# A nanobody against a helical face of a rubrerythrin domain

A single phenylalanine is the only aromatic residue on a helical surface otherwise rich in lysines and glutamates. That surface belongs to our target, a rubrerythrin diiron-binding domain-containing protein from a candidate division WOR-3 bacterium. The binder is a nanobody of 124 residues. Every structure and every effect on binding described here is computed rather than measured.

Target sequence: MFTQSEIINIAVAVEESGFEFYKEAEKIAPKELKEVFEFLAKEEIKHKELFEEILRGLKGQEERRINDEDYEQYVKAIGHLAVFKKNELKEKIASLNTPEKIISFAIEMEITSINYYTFLLEVEPEKNRPLLNQIIAEERKHLKTLTGILEKLQK

Starting nanobody: QVQLQESGGGLVQTGGSLRLSCKASGRTSFIQLVAWSRQAPGKQREFVASIDTYDDTTYYSGSVKGRFTVSRDNAKETVYLQMNDLKPEDSAVYYCAATLQYVDPYDLEEYQYWGRGTQVTVSS

In silico complex, binder last:
């Protein structure tokens, strides 16, 4: 059902949603967190651009289809969990009425991204694995930053 | 912005001890890591030690492990470097550094904020 282009386009959308989330979170964040959200937004746009480069490499090529029903259901679930329209993000952030809730949602988004990109390691060509591993490692650093912030907020 | 100020440097004889302090001010609540580095004349800056402010995990270069101890005040505003059994090779300007993002604790290039340094001189 899914082509390689379709699977990578979901990764682009996940990164775009993360970028937009961090940009909106930055606007309403306490001063001490604005720099952190600004950095994380820049990281998300960097990752989006890396996935877009993979898409450009697929252009004009015959693509294999992933015809695994469990993978299809998984990819659909990720799209629902991690991809947001702009208006959805603004409403979501407005409902996250404390820094703790904003950070907790950011943690969920990073975990979801790591989960999806780990799945991409299973289905992507070997040539893309070094890039995917780099992105996953960077997302894990983001997760550690966010969990450290959450613990300090809860004390 | 985070501002860092080192203190406690000075002249000490071989085998002596010094304790350096790094006091942070400004937007300090979410500092993730603090590192000590040093730079001798004509040499590149080198990693000495760091501490994770989340769980107090410490990291050391091989050249100082067992002699130096990095620690943090419970009040969270000051990081210390206890330097024991000092050698002439330890002579340098010591800098503290901090970052708001988790980075590789050993990678000084990733630290965002830097102090102005304090001189340590170990005489023969």
């Amino acid at each position: 059902m899914f082509t390689q282009s379709e699977i990578i386009n979901i990764a682009v959308a996940v990164e775009e949603s993360g970028f937009e989330f961090y940009k909106e979170a930055e606007k309403i964040a306490p001063k001490e967190l604005k720099e952190v959200f600004e950095f994380l937004a820049k990281e998300e746009i960097k990752h989006k651009e890396l996935f877009e480069e993979i898409l450009r490499g697929l252009k004009g090529q015959e693509e294999r289809r992933i015809n695994d029903e469990d993978y299809e259901q998984y990819v659909k679930a990720i799209g629902h969990l991690a991809v947001f329209k702009k208006n959805e993000l603004k409403e979501k952030i407005a409902s996250l009425n404390t820094p703790e809730k904003i950070i907790s949602f950011a943690i969920e988004m990073e975990i979801t991204s790591i989960n999806y990109y780990t799945f991409l390691l299973e289905v992507e060509p070997e040539k893309n694995r070094p890039l995917l591993n780099q992105i996953i490692a960077e997302e894990r650093k983001h997760l550690k930053t966010l969990t450290g912030i959450l613990e300090k907020l809860q004390k | 912005q985070v501002q860092l100020q080192e203190s406690g440097g000075g002249l000490v004889q071989t085998g002596g001890s010094l304790r350096l302090s790094c006091k942070a001010s400004g937007r300090t609540s979410f500092i993730q890591l603090v590192a000590w580095s040093r730079q001798a004349p004509g040499k590149q800056r080198e990693f000495v030690a760091s501490i994770d402010t989340y769980d107090d995990t410490t990291y050391y270069s091989g050249s100082v492990k067992g002699r130096f101890t990095v620690s943090r005040d419970n009040a969270k505003e000051t990081v210390y470097l206890q330097m024991n059994d000092l050698k002439p090779e330890d002579s340098a300007v010591y800098y503290c550094a901090a970052t708001l993002q988790y980075v590789d604790p050993y990678d000084l290039e990733e630290y965002q904020y830097w102090g102005r340094g304090t001189q340590v001189t170990v005489s023969s």

Residues are numbered sequentially along each chain, not by an antibody scheme. Each trial makes substitutions in the best design so far, the parent, and is judged against it.

## CDR3 and the loops facing target Lys152

Trial 1 makes Q112R in CDR3. The starting design has no reliable placement on the target, so Gln112 has no contacts to assign. The variant is predicted to bind worse. It cannot be placed reliably either, which leaves no structural explanation.

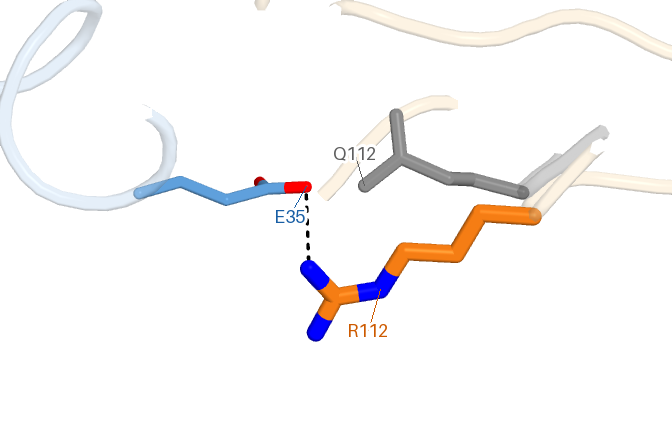
Q112R near target Glu35, with the old side chain in gray, the new one in orange and the target in blue. Throughout, dashed lines are the polar contacts of just the one model drawn; the text goes by what most predictions agree on, which may be fewer bonds.

Trial 2 is S29R+Y54F, in CDR1 and CDR2, again at positions with no known partners. Predicted binding is greatly improved, and this becomes the parent. The nanobody now docks in a defined way: Arg29 forms backbone-mediated hydrogen bonds with target Lys152, and Phe54 lies against target Gly148 and Glu151. A glycine leaves a flat spot on a helix that may suit a ring, but the gain belongs to the pair.

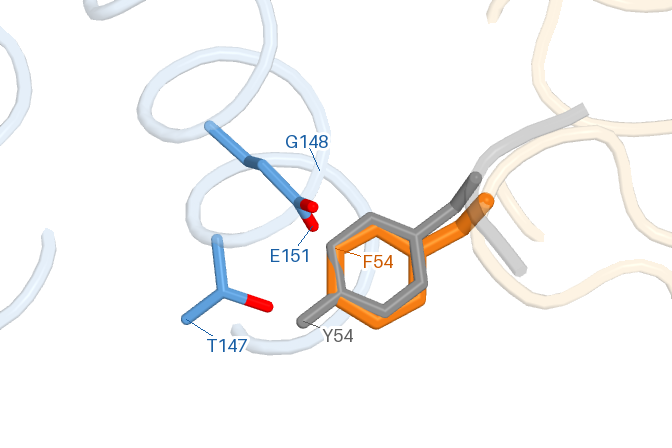
Y54F beside target Thr147, Gly148 and Glu151.

Trial 3 puts Y102V+D104E into CDR3. Tyr102 rests on target Lys141 and Lys144 while its backbone hydrogen-bonds to target Thr145, and Asp104 only grazes that Lys141. The variant is far inferior by the score, and its docking becomes uncertain. Valine is probably too short to cover the lysine stems as a ring does, although the glutamate may contribute.

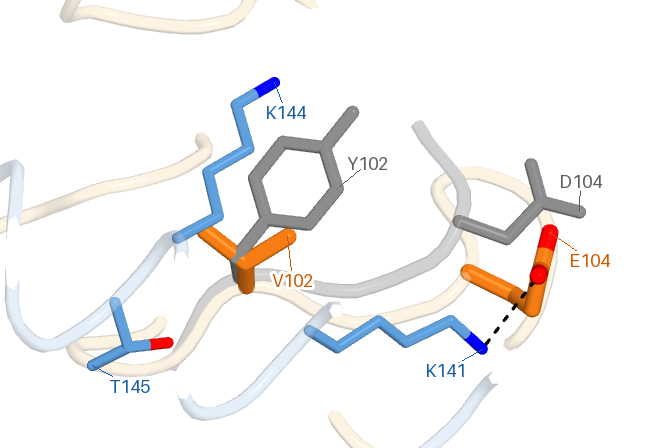
Y102V+D104E with target Lys141, Lys144 and Thr145.

Trial 4, Q32R, replaces a CDR1 glutamine that touches target Thr145 and hydrogen-bonds to its backbone. Predicted binding is essentially unchanged, so the parent stays. Arg32 bonds to the backbone of target Lys144 instead, bringing like charges close, and the salt bridge from binder Asp52 to that lysine disappears. The gains and costs may simply cancel.

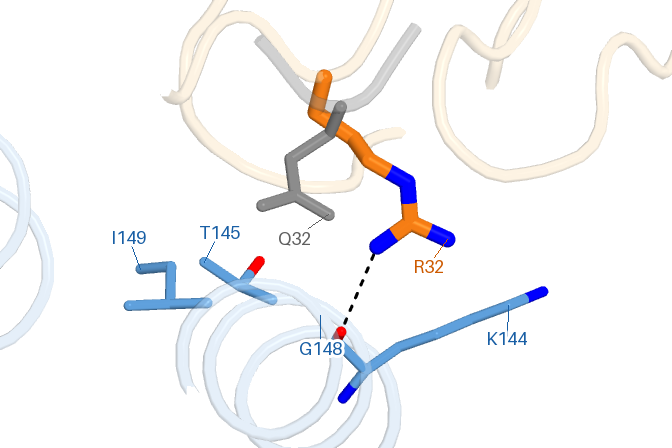
Q32R among target Lys144, Thr145, Gly148 and Ile149.

Trial 5 makes R27Y+R29H in CDR1. Arg27 lies along target Lys31 and Glu32, despite sharing the lysine's charge, and Arg29 bonds to target Lys152. This design underperforms badly in silico and has no dependable pose. Removing positive charge near target Glu32 could be responsible, but the trial cannot separate the two arginines.

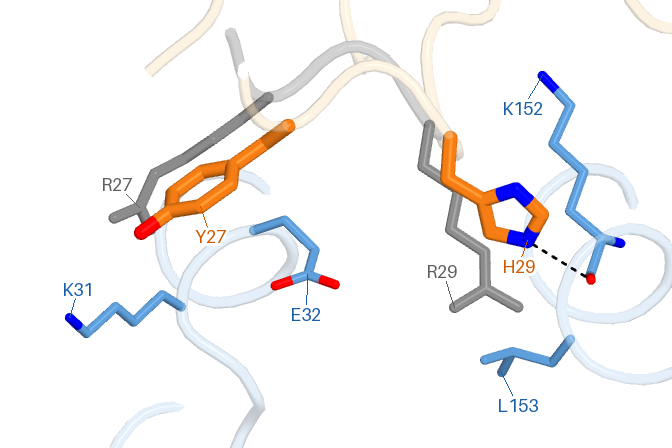
R27Y+R29H with target Lys31, Glu32, Lys152 and Leu153.

## Target Glu35 and the surface between the helices

In trial 6, Y113I replaces a CDR3 tyrosine that hydrogen-bonds to target Glu35. Predicted binding is reduced. Ile113 keeps no persistent contact with the target, presumably because it has neither the reach nor the hydroxyl to engage the carboxylate.

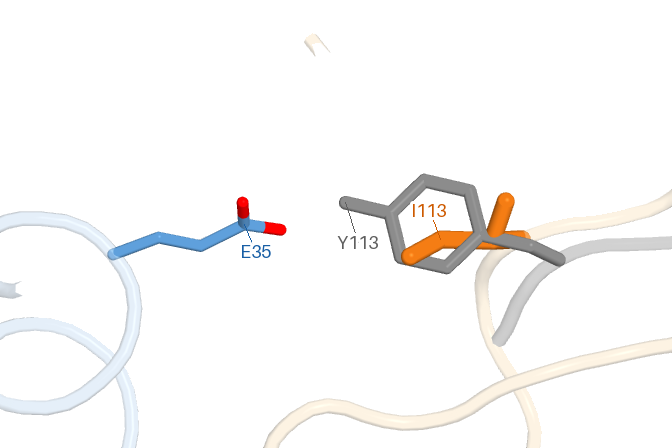
Y113I opposite target Glu35.

Trial 7 is F30L+L100F. Phe30 of CDR1 sits between two target helices, touching Glu32 and Leu33 on one and Ile149, Lys152 and Leu153 on the other, while Leu100 of CDR3 leans on target Glu35. The variant is predicted to bind much worse, and no clear docking survives. Leucine may underfill the largely hydrophobic site of Phe30, or the ring at 100 may crowd the helix, or both.

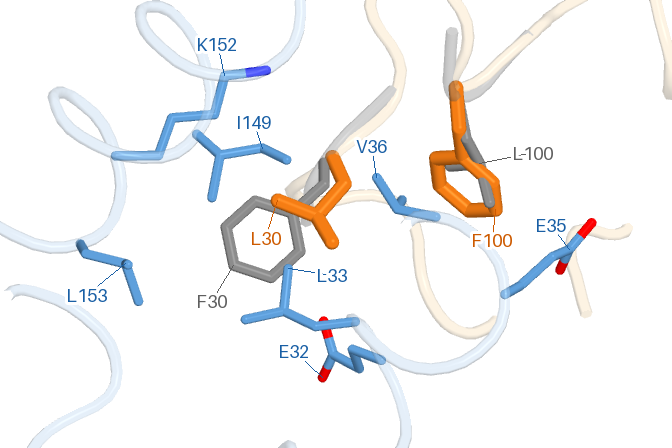
F30L+L100F laid onto the parent's pose, with target Glu32, Leu33, Glu35, Val36, Ile149, Lys152 and Leu153.

Trial 8, R29G+F54Y, changes the arginine bonded to target Lys152 and the ring lying on target Gly148 and Glu151. By the score it is far inferior, and its position on the target is unresolved. Glycine could loosen CDR1, and a hydroxyl at 54 could be awkward to bury, but neither effect is tested alone.

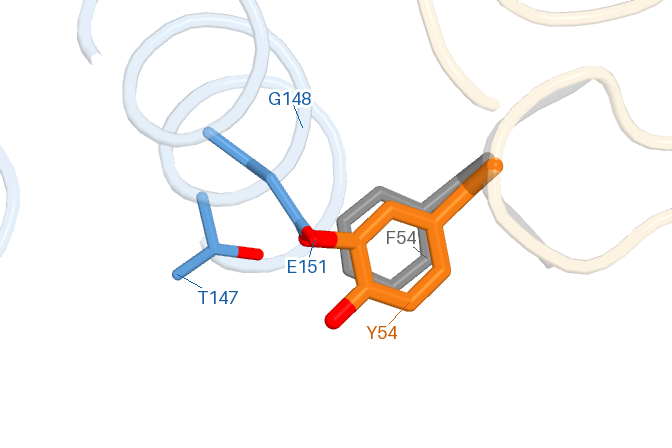
F54Y beside target Thr147, Gly148 and Glu151.

## Along the target helix from Lys141 to Leu153

Trial 9 tries Y102W at the tyrosine covering target Lys141 and Lys144. It performs about as well as the parent in silico and is not kept. Trp102 covers both lysines, retains the backbone bond to target Thr145 and adds packing there, so either large aromatic seems to serve. Losses elsewhere may offset the extra surface: binder Gln32 gives up its hydrogen bond, Asp52 its salt bridge, and Phe54 its contact with target Gly148.

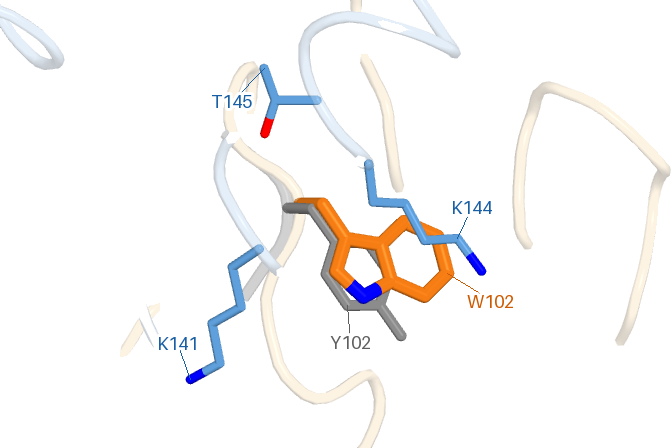
Y102W against target Lys141, Lys144 and Thr145.

Trial 10 combines Q32R+T53A. Gln32 bonds to the backbone of target Thr145, and Thr53 of CDR2 hydrogen-bonds to target Lys152. Predicted binding is about the same, and the parent is retained. Arg32 again bonds to the backbone of target Lys144, here also packing against that like-charged residue, and binder Asp52 loses its salt bridge. Ala53 makes no lasting contact, so comparison with trial 4 suggests that the threonine's hydrogen bond is worth little.

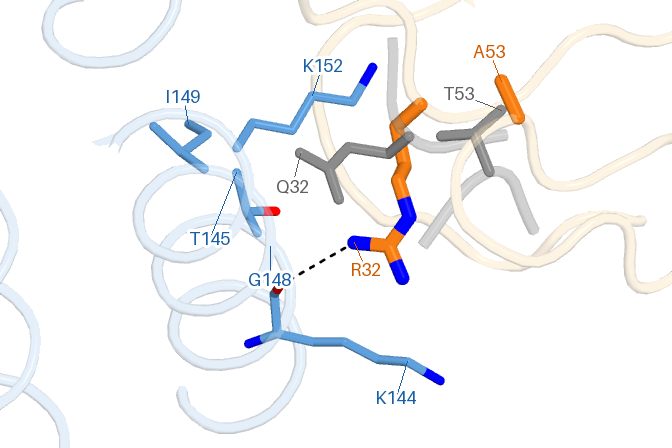
Q32R+T53A with target Lys144, Thr145, Gly148, Ile149 and Lys152.

Trial 11 makes R29H alone, at the arginine hydrogen-bonded to target Lys152. Predicted binding is sharply reduced, and the pose is no longer trustworthy. Histidine is shorter and mostly uncharged, so length or charge probably matters here. This substitution would be enough to account for trial 5, which therefore says little about binder Arg27.

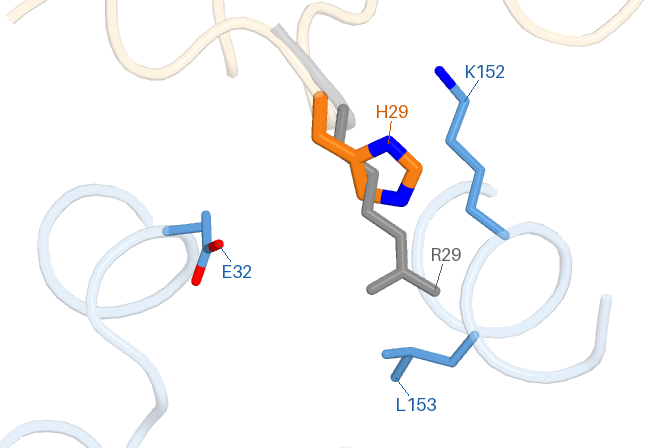
R29H near target Glu32, Lys152 and Leu153.

Trial 12, R29K+F30I, changes that same arginine along with the phenylalanine seated among target Leu33, Ile149 and Leu153. The pair underperforms by a wide margin in silico, with no convincing placement. Since lysine preserves the charge and much of the length, suspicion falls on the β-branched isoleucine as a poor stand-in for a ring, though it is not isolated.

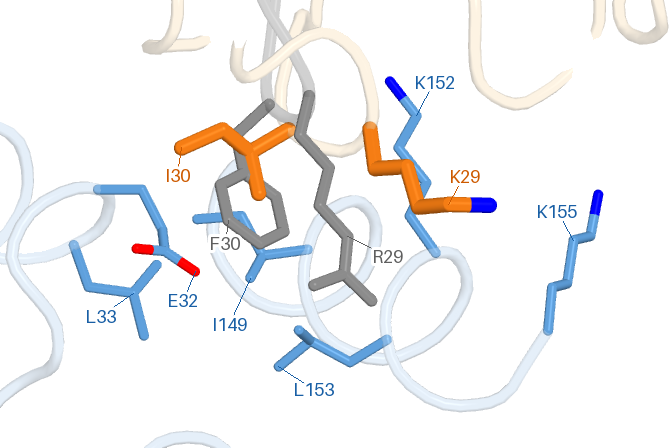
R29K+F30I with target Glu32, Leu33, Ile149, Lys152, Leu153 and Lys155.

## The flanks at target Lys144 and Glu35

Trial 13 is Q32R+Q112R. Gln32 contacts target Thr145, and Gln112 just brushes target Glu35. The variant is predicted to bind better and becomes the parent. Arg112 lies against target Glu35 in a salt bridge, and binder Tyr113 now packs there too. Arg32 bonds to the backbone of target Lys144, again at the expense of binder Asp52's salt bridge.

Q32R alone is neutral in the same background, so the new charge pair is the likely source of the gain. Yet Q112R is unfavorable in trial 1. Perhaps it helps only once the nanobody is docked with the glutamate in reach, or only alongside Arg32.

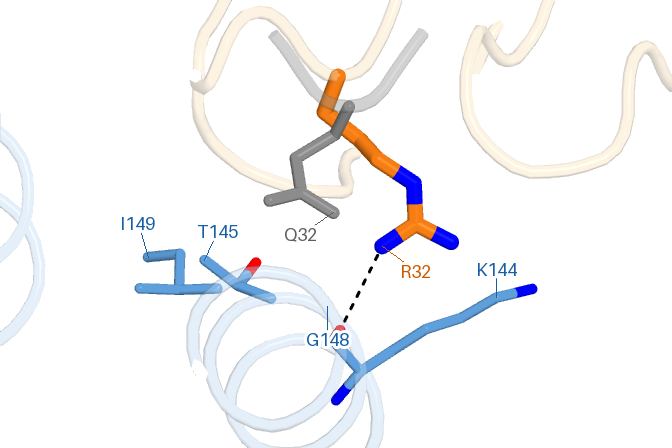
Q32R beside target Lys144, Thr145, Gly148 and Ile149.

Trial 14 makes R29Q+Y102W. In this parent Arg29 forms a salt bridge with target Glu32 besides bonding to target Lys152, and Tyr102 still covers target Lys141 and Lys144. The result is inferior by the score. Trp102 reproduces the tyrosine's contacts, whereas Gln29 keeps only the bond from its own backbone to target Lys152. With Y102W neutral earlier, the missing charge at 29 is the more plausible cause.

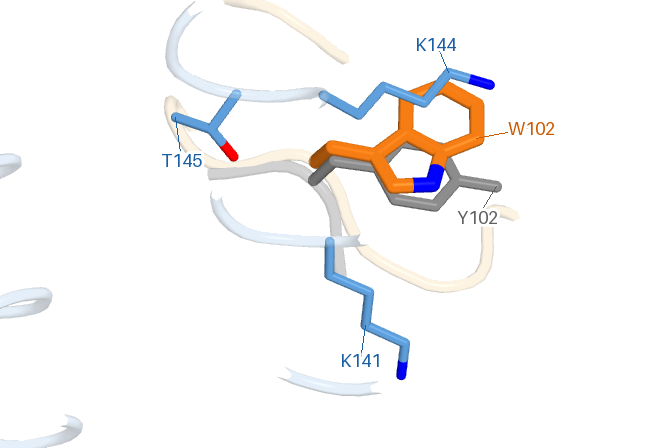
Y102W with target Lys141, Lys144 and Thr145.

Trial 15, Y113W, replaces the tyrosine that both touches and hydrogen-bonds to target Glu35. The design is predicted to bind worse. Trp113 hardly meets the glutamate, and binder Leu100 loses its contact there as well. Taken with the isoleucine result, this suggests that the position needs a well-placed hydroxyl more than hydrophobic bulk.

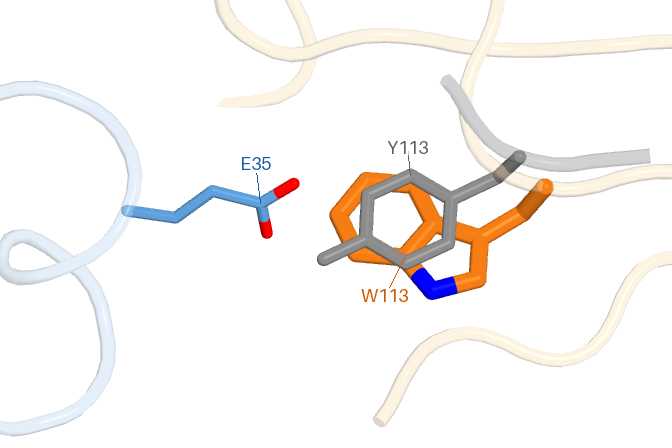
Y113W opposite target Glu35.

## The target's Val36 and Phe39 patch and the neighboring helix

Trial 16 makes Q101L in CDR3, where the glutamine rests against target Phe39, the site's lone aromatic. It outperforms the parent in silico and is carried forward. Leu101 keeps that contact and adds target Val36, while binder Arg29 gains packing on target Leu153. An aliphatic side chain probably matches this nonpolar patch better than an amide, which is costly to strip of water.

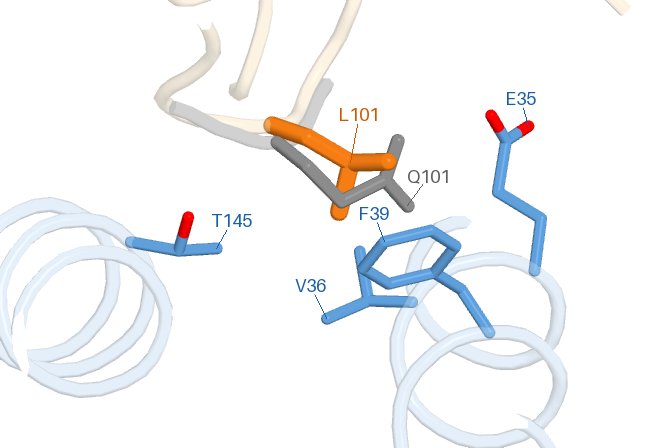
Q101L among target Glu35, Val36, Phe39 and Thr145.

Trial 17 is R29K+Y102W. Arg29 now bonds to the backbone of target Lys152 and touches target Leu153, and Tyr102 lies on target Lys141 and Lys144. Predicted binding is effectively unchanged, and neither substitution is adopted. Lys29 bonds through its backbone to target Lys152, and Trp102 keeps the tyrosine's contacts. Binder Phe54 trades target Glu151 for Lys152, and binder Arg32 comes near the like charge of target Lys144. Set against trial 14, albeit in a different parent, this supports a preference for a long, positive side chain at 29.

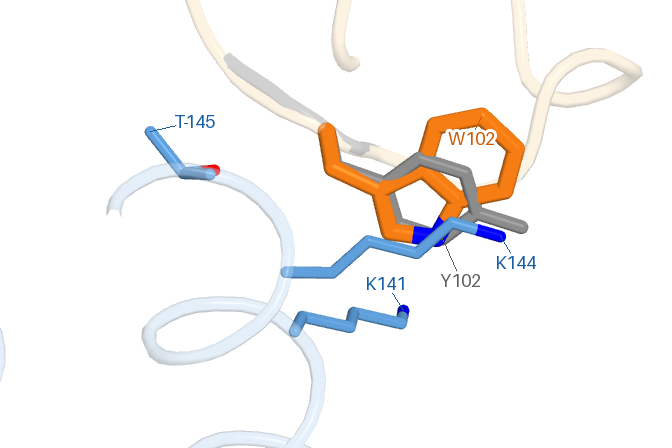
Y102W alongside target Lys141, Lys144 and Thr145.

Trial 18, R32T, replaces the arginine bonded to the backbone of target Lys144. Predicted binding is reduced. Thr32 only skims target Thr145, and packing is lost between binder Arg27 and target Glu32, binder Arg29 and target Leu153, and binder Leu101 and target Val36. Salt bridges return from binder Arg29 and Asp52 to target Glu32 and Lys144 respectively, and binder Leu100 reaches target Phe39, but these apparently do not compensate. Threonine may be too short to hydrogen-bond to the target backbone as glutamine and arginine both do.

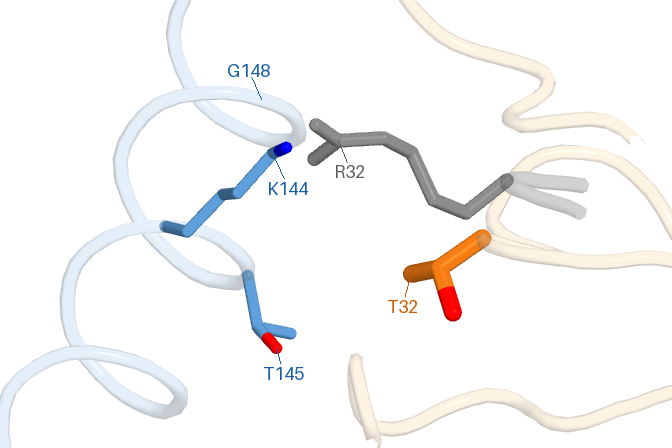
R32T near target Lys144, Thr145 and Gly148.

## The whole interface

The best design is the one from trial 16, carrying S29R+Q32R+Y54F+Q101L+Q112R. It is predicted to bind far better than the start, although confidence in its modelled interface is only moderate.

Final nanobody: QVQLQESGGGLVQTGGSLRLSCKASGRTRFIRLVAWSRQAPGKQREFVASIDTFDDTTYYSGSVKGRFTVSRDNAKETVYLQMNDLKPEDSAVYYCAATLLYVDPYDLEEYRYWGRGTQVTVSS

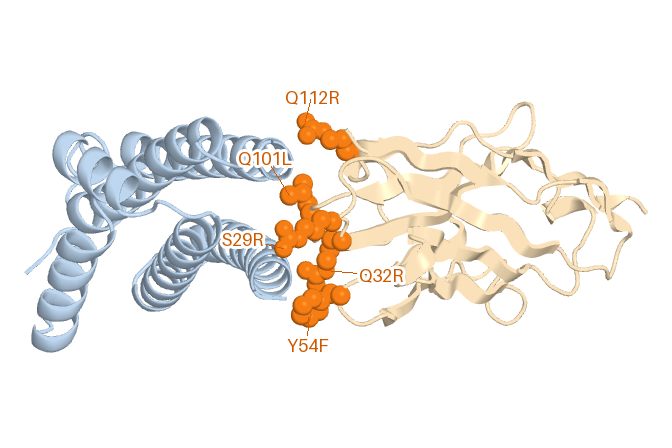
The whole final complex, with the target in pale blue, the binder in pale orange and the side chains that differ from the start as orange spheres.

The predictions favor a binder that spans both helices with nonpolar side chains. Binder Phe30 sits among target Leu33, Ile149 and Leu153, and binder Phe54 covers target Gly148, though both positions are varied only in paired substitutions. Binder Leu100 meets target Glu35 and Val36, and leucine is preferred to glutamine at 101, against target Val36 and Phe39. At binder position 102, either tyrosine or tryptophan can lie across target Lys141 and Lys144.

Around that core, the predictions favor polar side chains with reach. In the binder, that means arginine or lysine at 29 near target Glu32 and Lys152, arginine or glutamine at 32 to bond to the helix backbone, and Arg112 with Tyr113 converging on target Glu35. The polar contacts of binder Asp52 and Thr53 appear dispensable. The choices to avoid are short or uncharged residues at 29, threonine at 32, isoleucine or tryptophan at 113 and, less certainly, smaller aliphatic residues in place of the rings at 30 and 102.